Engineer: How does a binder grip a site where exposed hydrophobic side chains lie among charged residues and open backbone groups? The target is a PASTA domain-containing protein from Pseudonocardia, and the design is a helical minibinder of 86 residues.

Target: MSDQDEKVLVPALVGLQVGDAHELAFEARVVVVAADPDEPLPATGTVIAQAPGAGTRVAPAHPVAIAVESGGGGGGGGRRLTTPEPGPRDPSGSKTPA

Starting binder: SRELEEIMAAIAYAYAFDLARAGELEEGLRVLRRRLRRSRRVRRRARRERIVRRFREDVERYFAAGRRRPPSIEEIRRLVREILAQ

Here is the predicted structure of the unmutated complex.
């Protein structure tokens, strides 16, 4: 008779893109949430922190709070979301403040 | 198991809700439907569409209420359980 037969392990999410983190969490039976409930998780970006940490035993569906940084990988999506640009040009390069 | 399928549907719902909050409603709907089809108990169109309908209503309510707190995972599990009990 184990205490909490249905415990699951929190997966390692730091370093993944948000979409991949959600996929891995879904398979591990935990739910990814934003660390700030007033700030929805962005659709893209890299997970830079998580709580609880990887390997923690939790009940199924336990929330795992993540912090996401939209560095390099997410920079282009905000301006031309519906018009993908296959060309290698970046006319607005390093001017963006965030 | 029955509880596992409830849990997986609730996790899919929670993720879709976050996408909708981030302005990606259509992506949220696509993800929700895709993940619900993996569950034996909700892959039938009638049950899946009831969950999707409740999801759309909850999203509308959230924005109409001026961004009140999104539903918790416990609230989502309860609504899924009710639909699956039908």
């Amino acid at each position: 008779m184990s205490d909490q037969d249905e415990k699951v392990l929190v997966p390692a999410l730091v370093g993944l893109q948000v979409g991949d983190a959600h996929e891995l969490a879904f398979e591990a039976r935990v739910v990814v949430v934003a660390a700030d409930p007033d700030e929805p998780l962005p659709a893209t970006g890299t997970v830079i922190a998580q709580a609880p940490g990887a390997g923690t035993r939790v009940a199924p569906a336990h929330p795992v709070a993540i912090a996401v940084e939209s560095g390099g990988g997410g920079g282009g999506g905000g301006r031309r979301l519906t018009t993908p640009e296959p060309g290698p040009r970046d006319p607005s390069g390093s001017k963006t403040p965030a | 198991s029955r509880e596992l399928e409830e849990i997986m549907a609730a996790i899919a719902y929670a993720y879709a809700f976050d996408l909708a909050r981030a302005g990606e409603l259509e992506e949220g709907l696509r993800v929700l439907r895709r993940r619900l089809r993996r569950s034996r108990r909700v892959r039938r169109r009638a049950r899946r569409e009831r969950i999707v309908r409740r999801f759309r209503e909850d999203v509308e309510r959230y924005f109409a209420a001026g961004r009140r707190r999104p539903p918790s995972i416990e609230e989502i599990r309860r609504l899924v359980r009710e639909i699956l009990a039908q």

Analyst: The structures and the shifts in binding all come from prediction, with nothing measured. The binder's first helix supplies most contacts, reaching from the target's Phe26 and Arg29 to its loop between Pro37 and Ala43. Each mutant is built on the best design so far, the reference, and compared with it.

Engineer: What do Y15L and R35D do together?

Analyst: Binder Tyr15 rests on target His22, while binder Arg35 touches target Phe26 and forms a salt bridge with Glu23. The pair is expected to reduce affinity. Leu15 reaches target His22, Phe26 and Val31, but Asp35 loses the bridge. Placing an acid near Glu23 may be costly, though the two effects are not separated here.

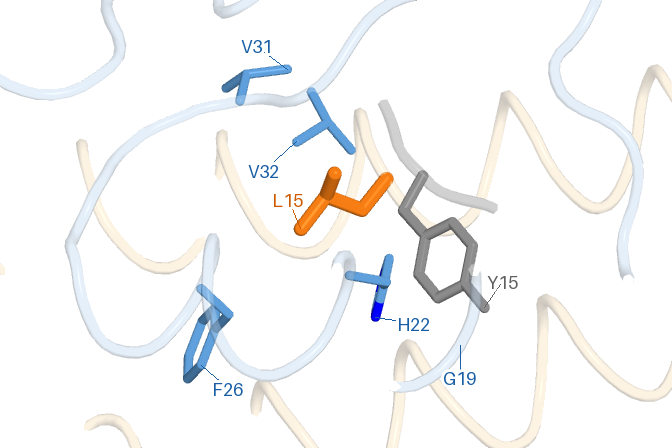
Y15L near target His22, Phe26 and Val31, with the old side chain gray, the new one orange and target residues blue. Throughout, dashed lines are the polar contacts of just the one model drawn; the description keeps to bonds found in a majority of the models.

Engineer: And I11K with E24R?

Analyst: Binder Ile11 sits against target Phe26, Arg29, Val30 and Val31, and Glu24, in a binder loop, grazes target Ala43. This mutant scores far below the reference and has no reliable bound arrangement. A lysine charge in a largely nonpolar patch is a plausible cause, but E24R may contribute.

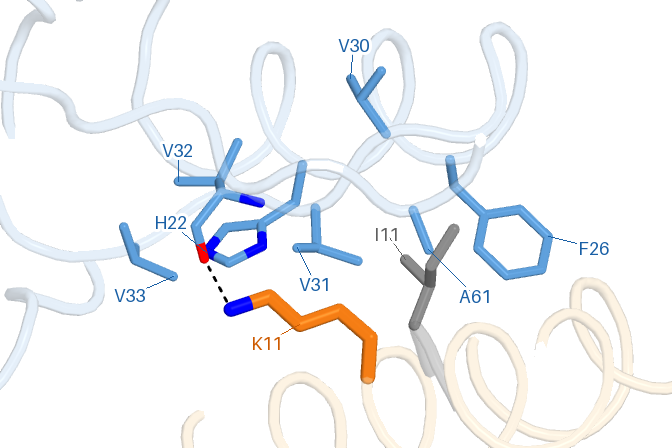
I11K among target Phe26, Val30 and Val31.

Engineer: What about A22M in the first helix?

Analyst: Binder Ala22 only brushes target Leu41. Methionine is disfavored by the calculation. The complex cannot be modelled with confidence, so there are no contacts to explain why.

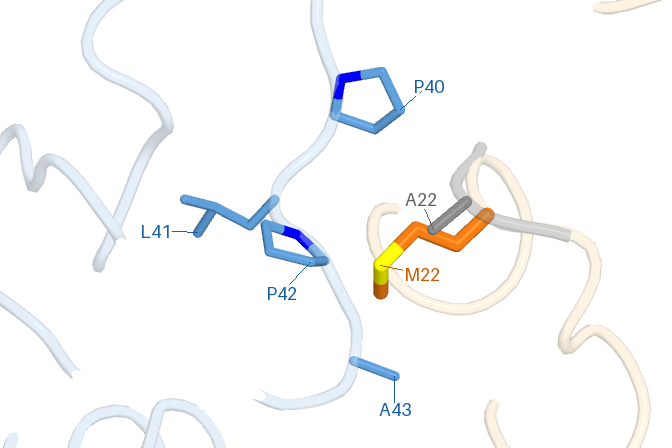
A22M beside the target stretch from Pro40 to Ala43.

Engineer: How does R21K fare?

Analyst: Binder Arg21 hydrogen-bonds to the backbone of target Pro37 and lies against Pro40. The mutant is expected to be a much weaker binder, and its placement is uncertain. Since lysine keeps the charge, arginine's reach and flat, hydrogen-donating tip probably matter.

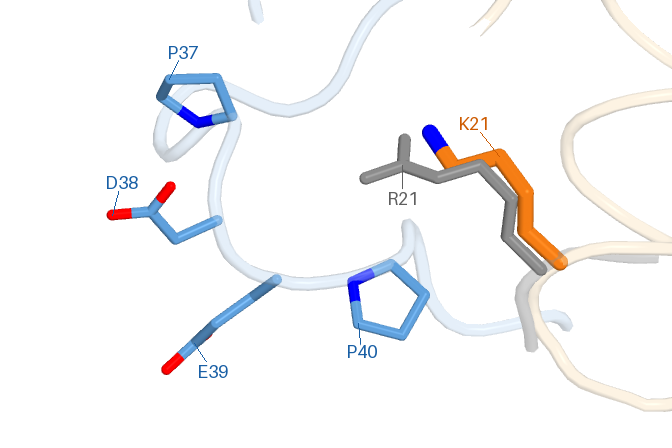
R21K beside target Pro37, Asp38, Glu39 and Pro40.

Engineer: What happens with D18N?

Analyst: Binder Asp18, in the first helix, makes marginal contact with target Val32 and Leu41. The substitution is expected to enhance affinity greatly, and this mutant becomes the reference. Asn18 hydrogen-bonds to target His22 and the Val32 backbone, and binder Ala22 settles against target Ala43. An amide can donate hydrogen bonds that a carboxylate cannot, and it probably costs less to remove from water.

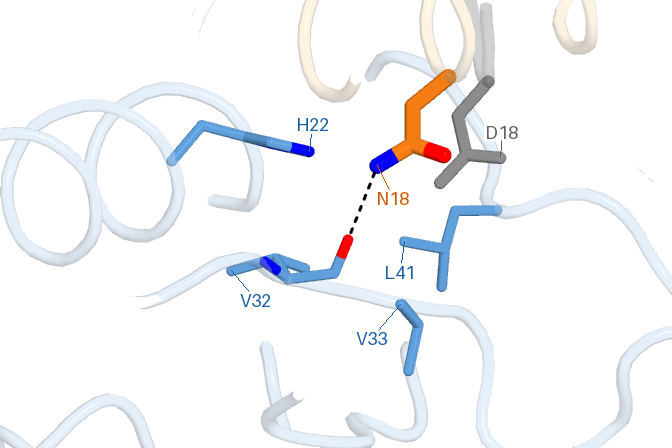
D18N with target His22, Val32 and Leu41.

Engineer: With Asn18 in place, what does Y15T do?

Analyst: Binder Tyr15 now hydrogen-bonds to target Glu23 as well as touching His22. Threonine scores about level with the reference and is not adopted. It keeps the His22 contact without the Glu23 bond. Binder Asn18 trades its His22 bond for simple packing, and binder Ile11 gains contact with target Val31. The tyrosine hydroxyl appears dispensable.

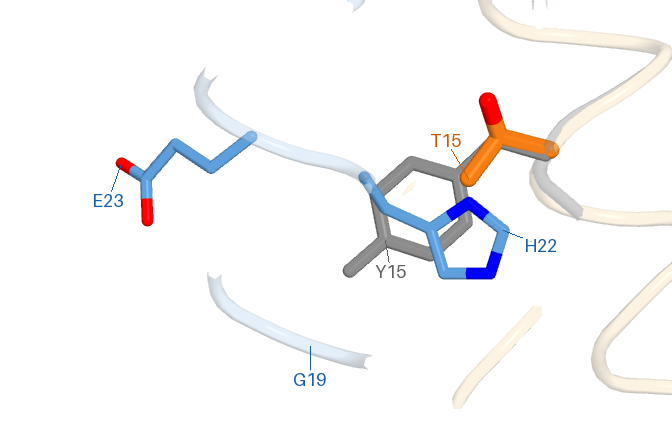
Y15T near target Gly19, His22 and Glu23.

Engineer: And N18Q combined with A22G?

Analyst: Binder Asn18 bonds to target His22 and Val32, while binder Ala22 meets target Pro42 and Ala43. The combination is computed to be strongly unfavorable. Gln18 loses those bonds, and Gly22 merely skims target Pro40. The longer amide may be misaligned, and glycine may loosen the helix, but neither is tested alone.

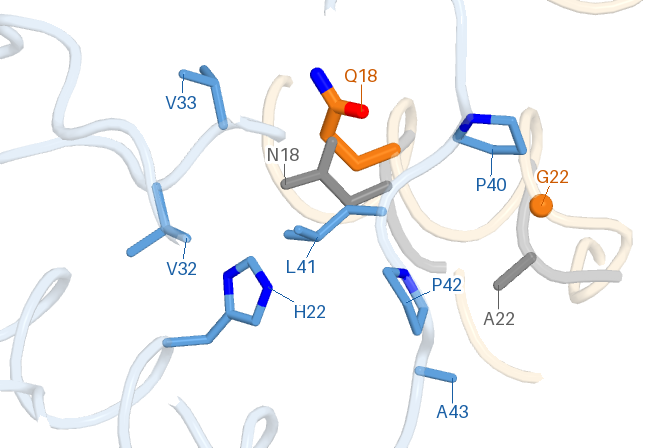
N18Q and A22G with target His22, Val32, Pro42 and Ala43.

Engineer: What about Y15L by itself?

Analyst: It again replaces the tyrosine that meets target His22 and Glu23, and it scores far below the reference. Leu15 still touches His22, while binder Asn18 loses its hydrogen bond to that residue. Threonine shows the same changes without the penalty, so these contacts do not explain the difference.

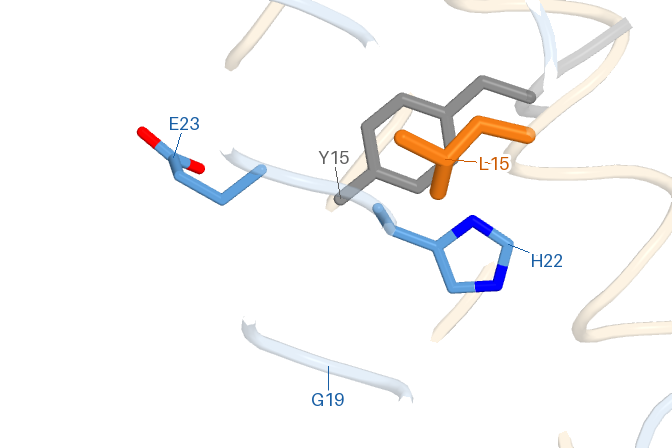
Y15L near target Gly19, His22 and Glu23.

Engineer: What does E3T do, near the start of the binder?

Analyst: Glu3 has no lasting contact with the target. The substitution is computed to be roughly neutral, and the reference stands. Thr3 finds no stable partner either, which suggests a peripheral position.

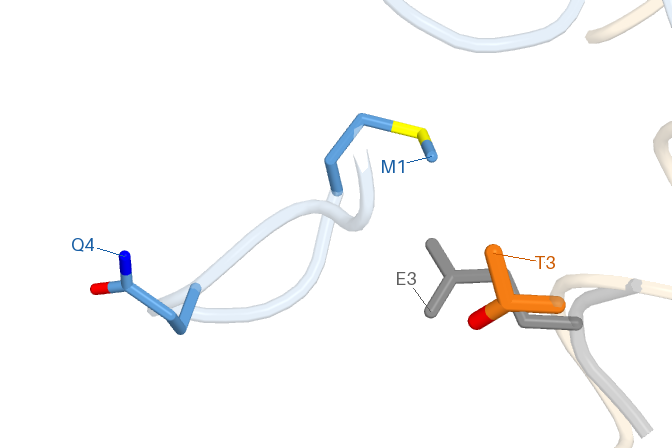
E3T with target Met1 and Gln4.

Engineer: How about E5D with A65S?

Analyst: Binder Glu5, in the first helix, and Ala65, in the third, have no regular target partners. The pair is favored by the calculation, and both are carried forward. Neither new residue engages the target consistently, so the gain is unexplained and cannot be assigned to either one.

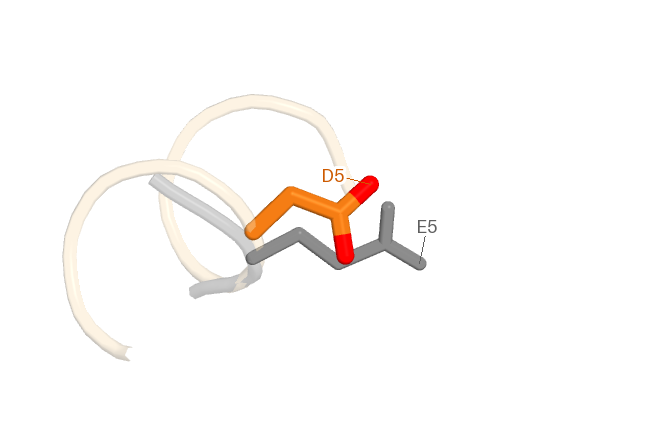
E5D, with the old binder laid onto the new pose and no target residue close enough to draw.

Engineer: And Y13F with I76R?

Analyst: Binder Tyr13, in the first helix, and Ile76, in the fourth, also lack persistent target contacts. The pair is expected to reduce affinity sharply. The replacements make none either. Arginine might disturb the packing between the binder's helices, but the interface offers no explanation.

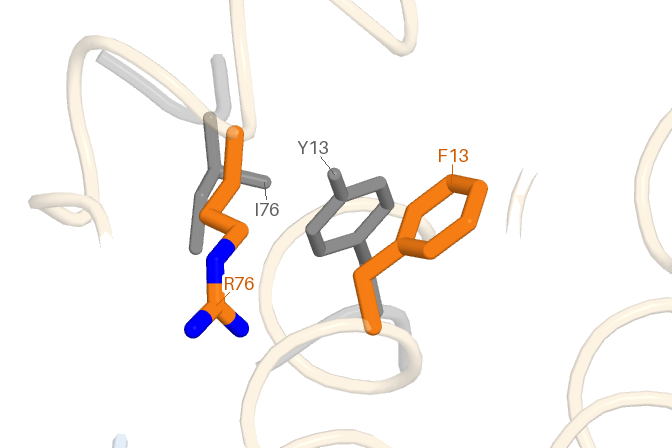
I76R and Y13F, with no target residue close enough to draw.

Engineer: What does R21V give?

Analyst: It replaces the arginine that holds target Pro37 and Pro40, and the mutant is expected to be a weaker binder. Val21 still touches Pro40, but its side chain cannot bond to the Pro37 backbone. As with lysine, the likely loss is arginine's particular hydrogen-bonding geometry.

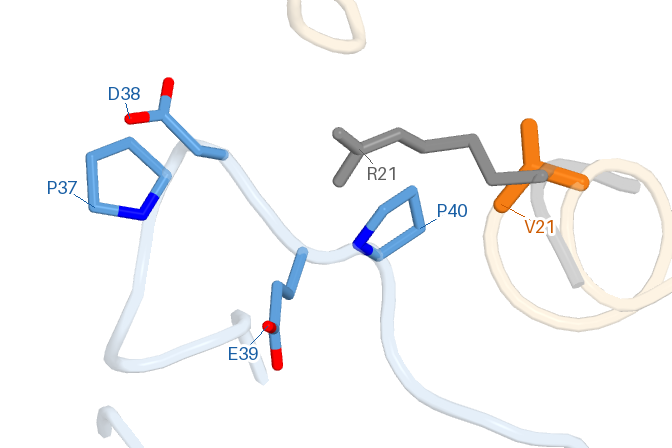
R21V beside the target loop from Pro37 to Pro40.

Engineer: What about Y15W?

Analyst: In the current reference, binder Tyr15 rests on target His22. Tryptophan scores above it and joins the reference. Trp15 spreads across target His22, Glu23 and Phe26, so its larger ring probably helps by covering more of that helix. Greasiness alone seems insufficient, given the leucine result.

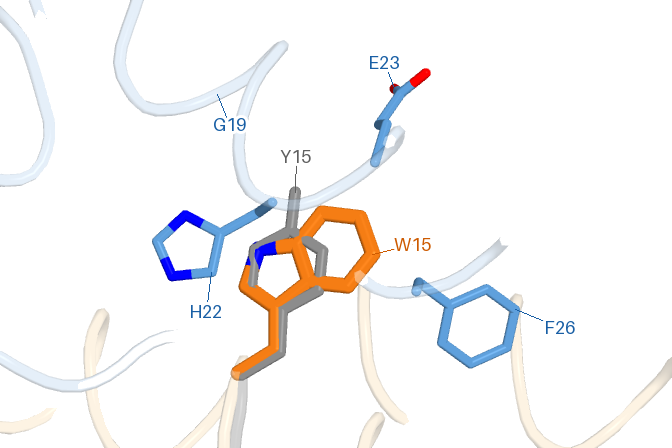
Y15W with target His22, Glu23 and Phe26.

Engineer: How do I7Y and R21W fare together?

Analyst: Binder Ile7 touches target Pro60, and binder Arg21 still holds Pro37 and Pro40. The pair is heavily disfavored by the calculation. Tyr7 meets target Pro60 and Ala61, and Trp21 lies along Asp38, Glu39 and Pro40 without the Pro37 bond. Binder Asn18 also loses its His22 bond, and binder Ala22 leaves Ala43. Added packing apparently fails to repay the lost hydrogen bonds, though either substitution could be responsible.

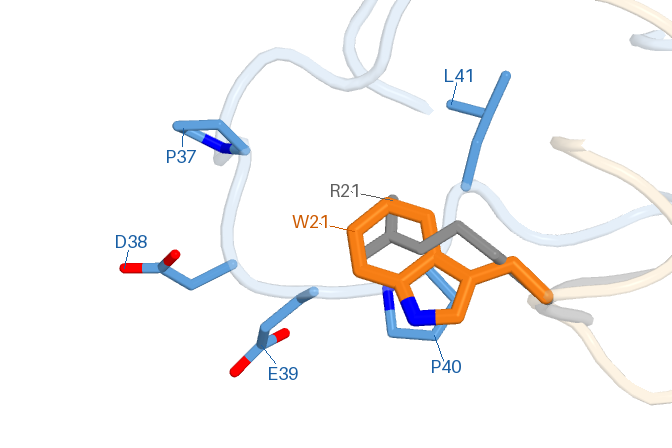
R21W beside target Pro37, Asp38, Glu39 and Pro40.

Engineer: And M8F?

Analyst: Binder Met8, in the first helix, lies against target Phe26 and Arg29. Predicted affinity is essentially unchanged, so methionine stays. Phe8 keeps the same partners, suggesting that either hydrophobic side chain serves. Elsewhere, binder Arg68 gains a salt bridge to target Glu39, while binder Ala22 loses contact with Ala43.

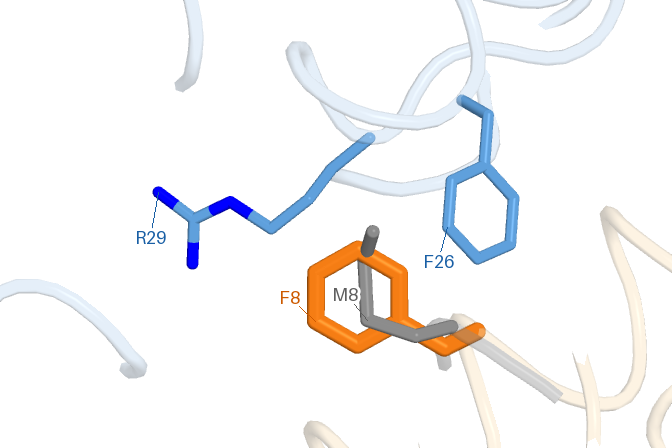
M8F with target Phe26 and Arg29.

Engineer: What does R69P do?

Analyst: Arg69, in a binder loop, touches target Pro37 and pairs its charge with Asp38. The mutant scores about the same as the reference and is not kept. Pro69 has no sustained target contact, so that salt bridge may be worth little, perhaps because water competes for it.

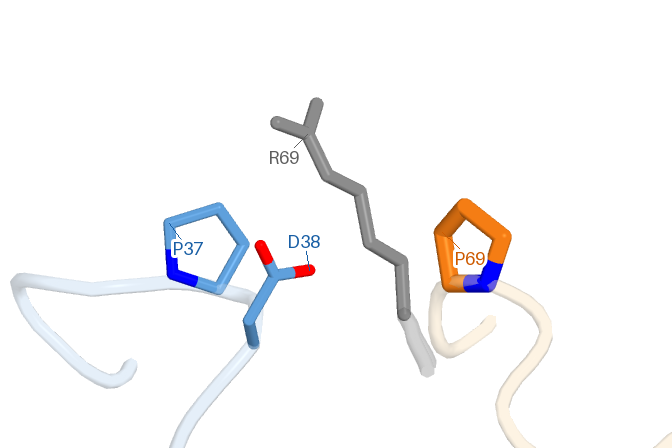
R69P near target Pro37 and Asp38.

Engineer: What about A22L?

Analyst: Binder Ala22 sits against target Ala43. Leucine is neither favored nor disfavored by the calculation, so alanine remains. Leu22 covers target Pro40, Pro42 and Ala43, but binder Leu19 loses Ala43, and binder Asn18 switches its hydrogen bonding from target His22 and Val32 to the Leu41 backbone. The gains and losses may cancel, although this does not explain why methionine fares worse.

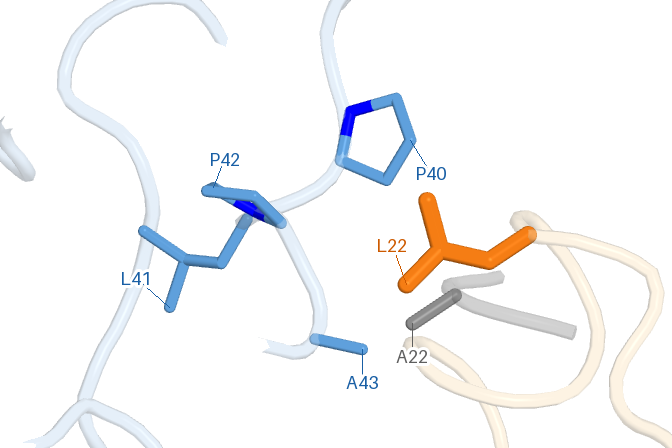
A22L beside target Pro40, Leu41, Pro42 and Ala43.

Engineer: Which design is best overall?

Analyst: The one carrying E5D, Y15W, D18N and A65S. It is expected to be a much stronger binder than the starting design, and its interface is predicted with confidence.

Final binder: SRELDEIMAAIAYAWAFNLARAGELEEGLRVLRRRLRRSRRVRRRARRERIVRRFREDVERYFASGRRRPPSIEEIRRLVREILAQ

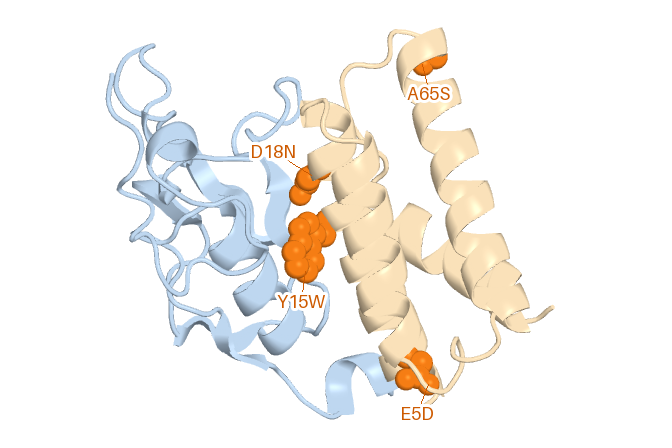
The whole final complex, with the target pale blue, the binder pale orange and the side chains that differ from the start as orange spheres.

Engineer: So what does this target want from a binder?

Analyst: The predictions favor a helix that combines hydrophobic packing with well-placed hydrogen bonds to the target backbone. Binder Leu4, Ile7, Met8 and Ile11 cover the patch around target Phe26, Arg29, Val31 and Pro60, and tryptophan is the best residue tried at position 15. Position 18 prefers asparagine's short, neutral amide, facing target His22 and the Val32 backbone. Position 21 prefers arginine, reaching the Pro37 backbone, and alanine suffices at 22. Binder Arg35 keeps its salt bridge to target Glu23, though its value is never isolated.

The calculations argue against leucine at 15, aspartate at 18, methionine at 22 and replacing Arg21, even with lysine. Paired substitutions add more tentative warnings against a charge at 11 or 76, an acid at 35 and a longer amide at 18. Extra contact alone is no guarantee of better predicted binding, especially when it displaces the hydrogen bonds of Asn18 or Arg21.